Student: The target is a glycoside hydrolase family 108 protein from Burkholderia gladioli, possibly just one domain of it: MNVTAKIDALIGREGGFSNDPNDRGNWYLGKLEGTMWGVTAAEARANGYLGAMKDMPRATAVAIYASRYWSRPKFDQIDAISTTLAEKLFDIGVNAGPATGVKFMQRALNVLNQGGKAFPDIAADGGIGPMTLAALQAFLQQRGGGWPSCSVRHDRRAAIGVLHRAGRAPSGERDVRVWLAT

The starting design is a 63-residue minibinder: MKTDAEKYYEALADHFKEVSSDPKEQDRLAKLFKENLISIFFPDYTEKEKEEALKRIKELLKQ

This is the structural model for those sequences.
Amino acid sequence: MNVTAKIDALIGREGGFSNDPNDRGNWYLGKLEGTMWGVTAAEARANGYLGAMKDMPRATAVAIYASRYWSRPKFDQIDAISTTLAEKLFDIGVNAGPATGVKFMQRALNVLNQGGKAFPDIAADGGIGPMTLAALQAFLQQRGGGWPSCSVRHDRRAAIGVLHRAGRAPSGERDVRVWLAT
Amino acid sequence: MKTDAEKYYEALADHFKEVSSDPKEQDRLAKLFKENLISIFFPDYTEKEKEEALKRIKELLKQ
């Protein structure tokens, strides 16, 4: 996926410099610093930009967005498994924070692991780690039908591997402890 | 007689209530799920089924 192109489009929609004193995002440490390319002074300073916000280069904003919404959440590691999912997690992340979509995914994996039989429950903590990546790979391999298995995948591949059978095995994921741990 | 999908919608609604008490924010999160992730985890859903899922999550948010 071309994350730089998506960030470039996002920045284009944000516009340039904003200095409205009624926007709390324009204040940093009690000073009206402004926002440039949709990047607040707080974000800019945290990423090493110390100049005036009005003068912040667009390339600096692209790097800050890529760090915050792609690299630090480890969506590049999701992209290696499913580019479509990585793009969707990125889109949710810029809207609601990077952890939000990851938690949705982790909870889905726990519900869809056939009560832990297909792969173990994982922490729905909003962070991408080895256990989450392993669970995602197991889920997609099972649902995708791309590997030799007992299934009739040639006849059913386009229908996607989920059969809507009565009494689908419950995931068992109404456990409050699992939710609280995330 | 709850399906896996229904259990998941209940878990999502409970989570959205924990994140925010504002109905507008809860609705926004439900729409984000429907628009971005439902096709990954329920790939055989038609557009009608996706809309039914969103309606069900919104109903659960009101309980």
């Amino acid at each position: 996926m071309n994350v730089t192109a998506k960030i470039d489009a996002l920045i284009g929609r944000e516009g340039g410099f904003s200095n409205d004193p009624n926007d709390r995002g324009n204040w940093y440490l009690g000073k009206l610093e402004g926002t440039m390319w949709g990047v607040t002074a707080a974000e800019a300073r945290a990423n090493g930009y110390l100049g005036a916000m009005k003068d912040m280069p667009r390339a600096t904003a692209v790097a800050i967005y890529a760090s915050r919404y792609w690299s630090r959440p480890k969506f590049d590691q999701i992209d290696a498994i499913s580019t479509t999912l990585a793009e969707k997690l990125f889109d949710i992340g810029v809207n609601a924070g990077p952890a939000t979509g990851v938690k949705f995914m982790q909870r889905a994996l726990n519900v869809l692991n056939q009560g832990g039989k297909a792969f173990p429950d994982i922490a729905a903590d909003g962070g991408i780690g080895p256990m989450t990546l392993a669970a995602l790979q197991a889920f997609l391999q099972q649902r995708g039908g791309g590997w030799p298995s007992c299934s009739v995948r040639h006849d059913r591949r386009a229908a996607i591997g989920v059969l809507h059978r009565a009494g689908r095995a419950p995931s068992g994921e109404r456990d409050v402890r699992v939710w609280l741990a995330t | 007689m709850k399906t896996d999908a229904e259990k998941y919608y209940e878990a999502l609604a409970d989570h959205f209530k924990e994140v925010s008490s504002d109905p507008k924010e809860q609705d926004r999160l439900a729409k984000l799920f429907k628009e971005n992730l439902i096709s990954i985890f329920f790939p055989d859903y038609t557009e009608k089924e996706k809309e039914e899922a969103l309606k069900r999550i919104k109903e659960l948010l009101k309980q």

Where does it sit?

Tutor: On a mostly helical surface, where the target's L85, I92, F104 and A108 form a nonpolar patch bordered by K88, N95 and R107. The binder lays its first two helices across it. Here, every residue numbered above 63 is the target's, and the rest are the binder's. All the structures and outcomes we discuss are a model's predictions, plausible but not verified by measurement.

Student: The first trial is D4E+L37F+S39D+D44N. Would swapping the starting design for this variant improve our hit?

Tutor: Yes, a large predicted improvement, and it becomes the running best. In helix 2, L37 touches the target's I92 and F104, while the larger F37 also reaches L85, L89 and G101, probably filling the patch better. In helix 1, D4 only grazes V111, but the longer E4 rests against L112 and forms a salt bridge with R143. D39 brushes K88, and N44 makes no lasting contact. The binder also shifts, with H15 gaining a hydrogen bond to the T100 backbone. No mutation can take the credit alone.

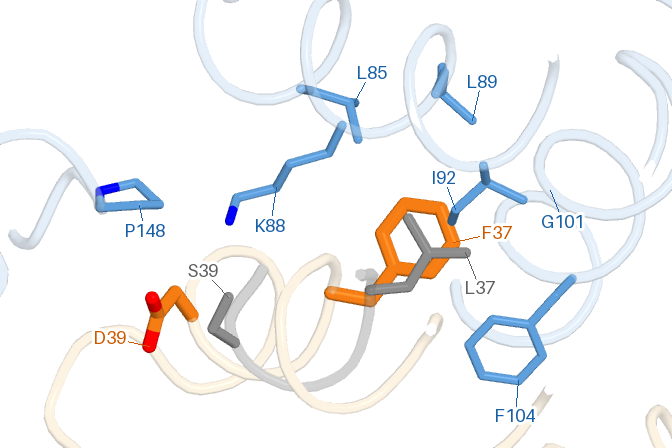
L37F and S39D near the target's L85, K88, L89, I92 and F104, with old side chains gray, new ones orange and target residues blue. Here and below, any dashes link polar atoms that lie close in one sampled model; the text counts only contacts that most of the models share.

Student: Does the E4D+H15F+F37L+N44D variant lose affinity?

Tutor: Yes, much of its predicted affinity is lost. D4 no longer pairs with R143, and L37 gives up L85, L89 and G101. F15 still lies against the target, but its ring cannot make histidine's hydrogen bonds to T100. Position 44 stays out of contact. Any of those losses could contribute.

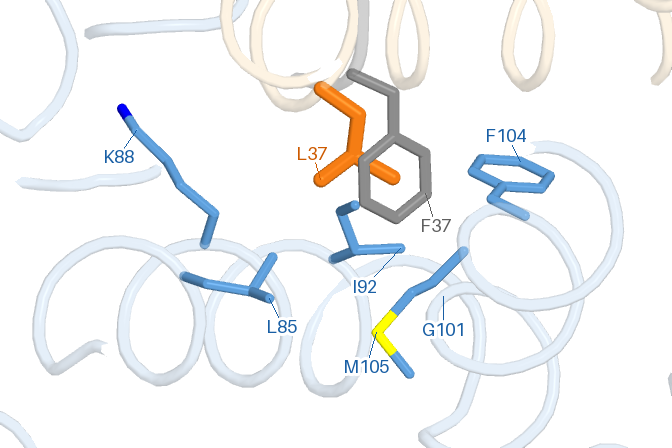
F37L among the target's L85, I92, G101 and F104, with the old binder laid onto the new pose.

Student: Explain whether A11V+D14I+E18L+N44D gains or loses affinity compared with the running best.

Tutor: It is predicted to lose a great deal, and the model cannot place it reliably. In the running best, helix 1's A11 and D14 skim the target's R107, and E18 forms a salt bridge with it. Nonpolar replacements for the two acids probably suit that positive charge poorly.

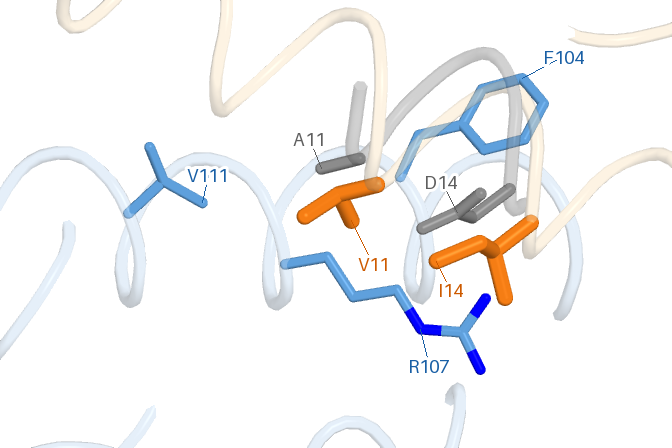
A11V and D14I beside the target's F104, R107 and V111.

Student: Is A11Y+E18V+L32E+F41Y a stronger binder?

Tutor: No, it is predicted to be far weaker, with no dependable pose. We can only reason from the old contacts. E18's salt bridge is removed, a charge replaces L32 beside I92, and position 11 becomes bulky. Helix 2's F41 sits among the target's M105, A108, L109, L112 and F139, where tyrosine's hydroxyl may lack a partner.

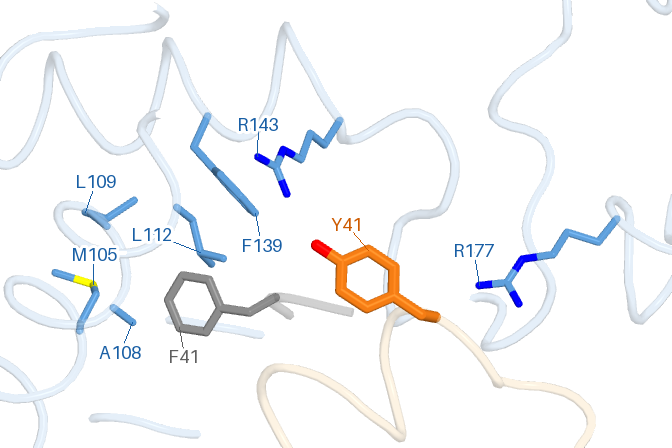
F41Y near the target's M105, A108, L112 and F139, with the variant laid onto the earlier design's pose.

Student: Is Y8F+H15F+N36E+F37L expected to be affinity-enhancing or affinity-reducing?

Tutor: Strongly reducing, by prediction. F8 keeps Y8's contacts with F104 and A108 and adds L112, but F15 again lacks the hydrogen bonds to T100. As the binder shifts, helix 2 loses much of its hold: E36 drops N36's contacts with K88 and I92, L37 touches only K88, and L32 and F33 leave I92.

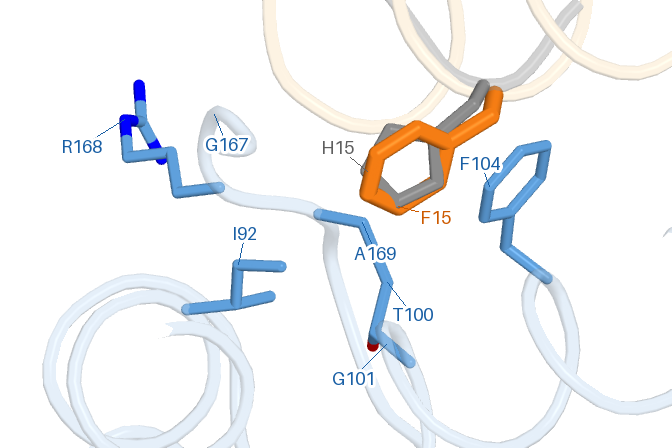
H15F beside the target's I92, T100, G101 and F104, with the old binder laid onto the new pose.

Student: Would swapping the running best for N36K+K58L improve our hit?

Tutor: No, it is a major predicted setback, with no trustworthy placement. N36 lies against K88 and I92 and has a backbone-mediated hydrogen bond with K88. K58, in helix 3, has no regular target contact. We cannot tell which mutation is responsible.

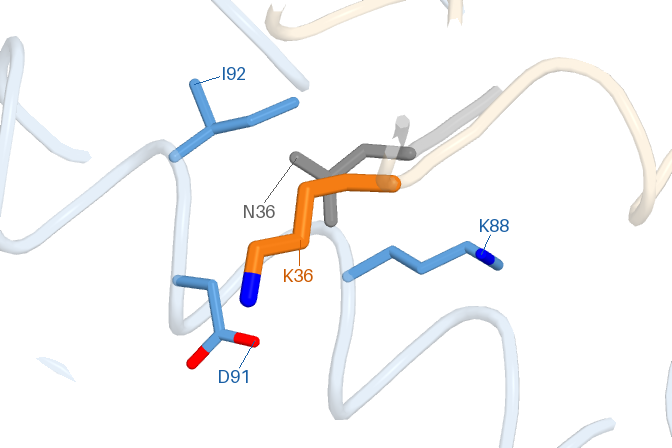
N36K near the target's K88, D91 and I92, with the variant laid onto the earlier design's pose.

Student: Does N36D+F37L+D39P+N44D lose affinity?

Tutor: Yes, the predicted loss is large, and the pose is uncertain. Position 37 loses its ring again, D36 may put an acid near the target's D91, and proline at 39 could distort helix 2.

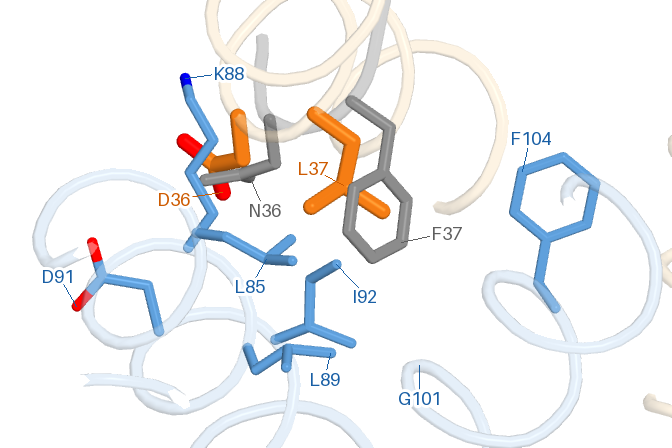
F37L and N36D near the target's K88, D91, I92 and F104, with the variant laid onto the earlier design's pose.

Student: Does R28K+T46R gain or lose affinity against the running best?

Tutor: It loses heavily in the prediction. Helix 2's R28 hydrogen-bonds to N95, whereas K28 lies against L180 in a shifted pose, and the link between E4 and R143 also breaks. Loop position 46 has no stable contact either way. Arginine's longer, branched tip may help position the binder, though this pair cannot prove it.

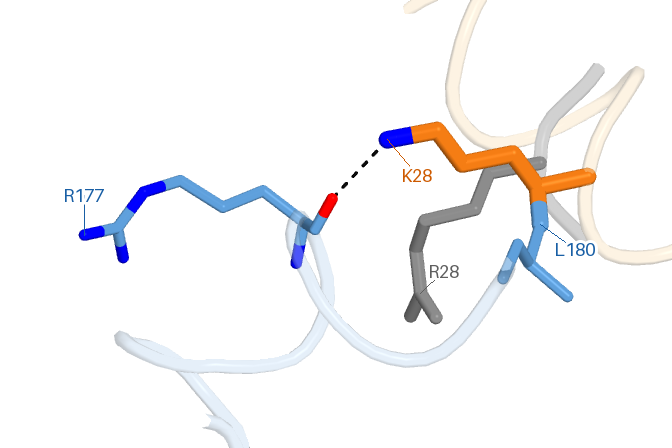
R28K with the target's R177 and L180, the old binder laid onto the new pose.

Student: Is N36K+R56K a stronger binder?

Tutor: No, it is computed to be much weaker, and its position is unresolved. N36 is again replaced beside K88 and I92, while R56, in helix 3, makes no sustained target contact. The contacts do not explain the result.

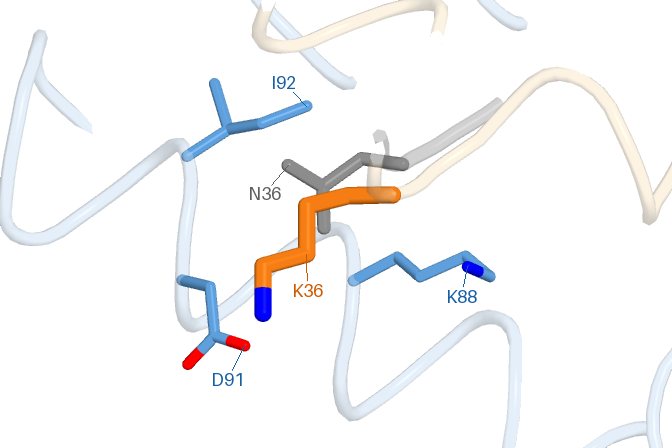
N36K beside the target's K88, D91 and I92, with the variant laid onto the earlier design's pose.

Student: Should we expect D14N+E18A+D39S+F41L to enhance or reduce affinity?

Tutor: Expect a sharp reduction, with no convincing pose. It removes the acids near the target's R107 and K88, and leucine may underfill F41's nonpolar pocket.

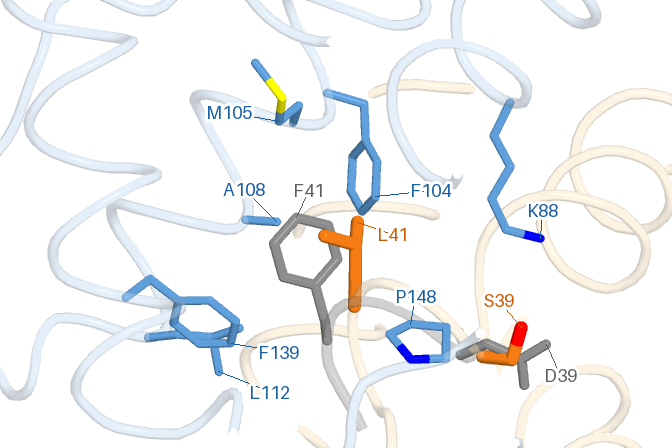
F41L and D39S near the target's K88, M105, A108 and F139, with the variant laid onto the earlier design's pose.

Student: Would L12V+E49R be an improvement on the running best?

Tutor: No, the model predicts a large setback. Helix 1's L12 rests on the target's F104, which the shorter V12 does not reach. Y8 also leaves F104, although F16 now touches it, and H15 loses its hydrogen bonds to T100. Position 49 stays off the interface, so shortening L12 is the likelier cause, though it is not isolated.

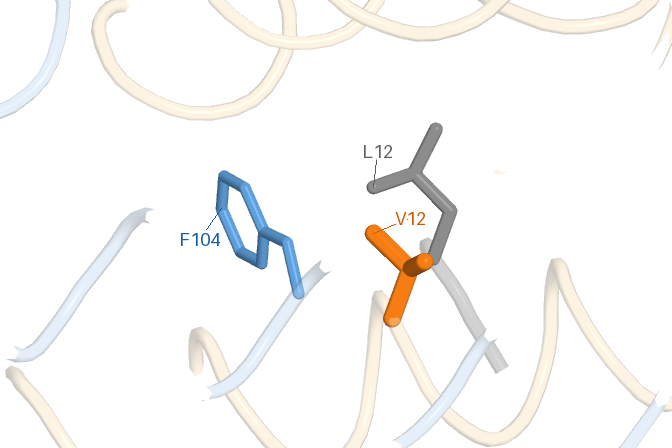
L12V beside the target's F104.

Student: Does E4A+L32Y+I40V+E49S lose affinity?

Tutor: Yes, severely in the prediction, and no reliable pose emerges. A4 cannot pair with R143, Y32 may crowd I92 and N95, and valine trims I40, which covers T84, L85 and K88. E49 has no contact to lose.

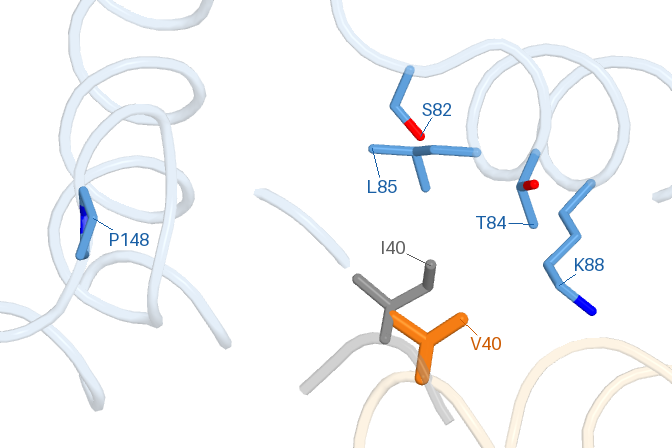
I40V near the target's T84, L85 and K88.

Student: Explain whether F16L+N36K gains or loses affinity.

Tutor: It gains predicted affinity and becomes the running best. K36 keeps the hydrogen bond with K88 and the contact with I92, and adds a salt bridge to the target's D91. F37 picks up K88 and M105, while H15 loses some contact with T100. Neither F16 nor L16 touches the target consistently. The charge pairing is an appealing explanation, but N36K fares badly alongside K58L or R56K, so any benefit appears to depend on the rest of the binder.

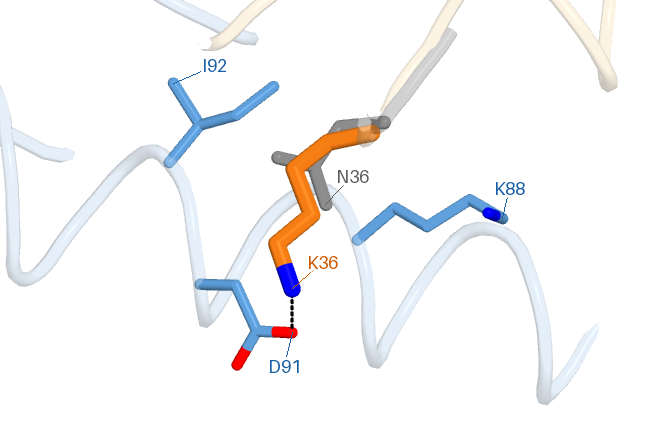
N36K with the target's K88, D91 and I92.

Student: Is R28T+L32K+F33S+F41R a stronger binder than this running best?

Tutor: No, it is modelled as far weaker and cannot be placed with confidence. Threonine is probably too short to reach N95 as R28 does. L32, F33 and F41 cover largely nonpolar surface, including I92, F104 and F139, which should suit their charged or small polar replacements poorly.

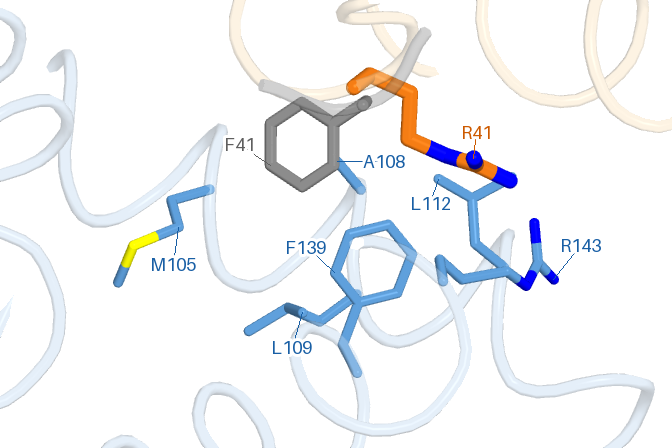
F41R near the target's M105, A108, L112 and F139, with the variant laid onto the earlier design's pose.

Student: Is Y8T+F33Y expected to be enhancing or reducing?

Tutor: It is expected to reduce affinity. Y8 lies on F104 and A108, whereas the small T8 only skims F104, V111 and L112. Y33 keeps F33's contacts with I92, G101 and F104 but loses T100, and F37 leaves M105 as the pose shifts. Losing the ring at position 8 plausibly contributes.

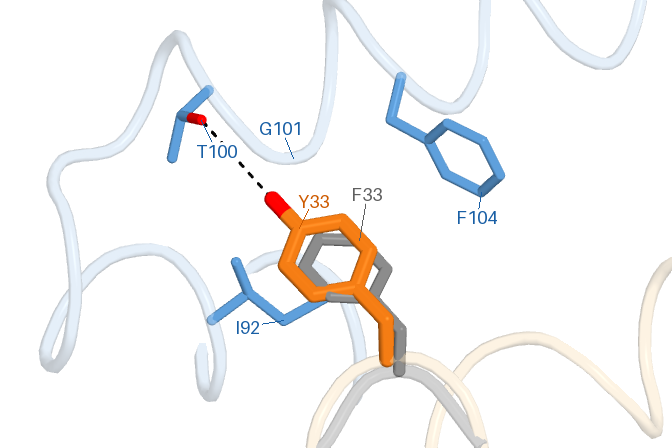
F33Y by the target's I92, T100, G101 and F104, with the old binder laid onto the new pose.

Student: Would swapping the running best for E4M+L12V+E18G+I40V improve our hit?

Tutor: No, it is a large predicted setback, without a credible pose. It removes the acids that pair with R143 and R107 and shortens the side chains on F104 and L85. Glycine may also loosen helix 1.

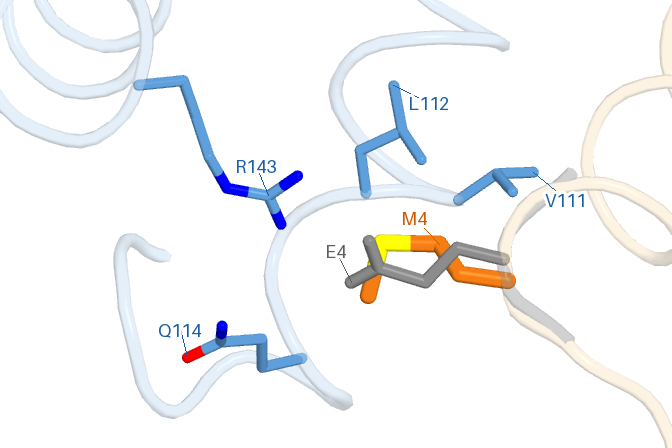
E4M near the target's V111, L112 and R143, with the variant laid onto the earlier design's pose.

Student: Which design is best overall?

Tutor: The one carrying D4E+F16L+N36K+L37F+S39D+D44N. It has a confidently modelled interface and is predicted to bind far better than the start.

Its sequence is: MKTEAEKYYEALADHLKEVSSDPKEQDRLAKLFKEKFIDIFFPNYTEKEKEEALKRIKELLKQ

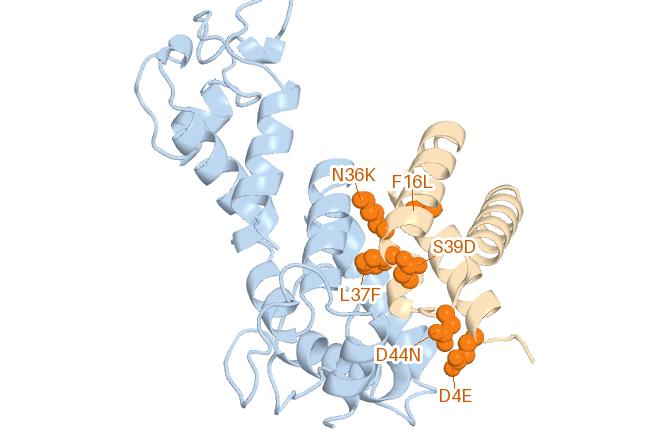
The whole final complex, with the target pale blue, the binder pale orange and side chains that differ from the start as orange spheres.

Student: What does this target want from a binder?

Tutor: The predictions favor large nonpolar side chains in the center: phenylalanine at binder positions 33 and 37 over the target's I92 and F104, and at 41 against M105, A108, L112 and F139. Y8 and L12 cover F104 from helix 1, while L32 and I40 cover I92 and L85.

Around the rim, they favor matched polar partners: E4 with R143, E18 with R107, H15 with the T100 backbone, R28 with N95, and K36 with D91, that last so far only alongside L16.

They disfavor shrinking the central side chains, adding charges or hydroxyls there, and removing the rim's acids or hydrogen bonds. Since every trial combines mutations, these preferences are inferences, and even positions away from the interface cannot be assumed free to change.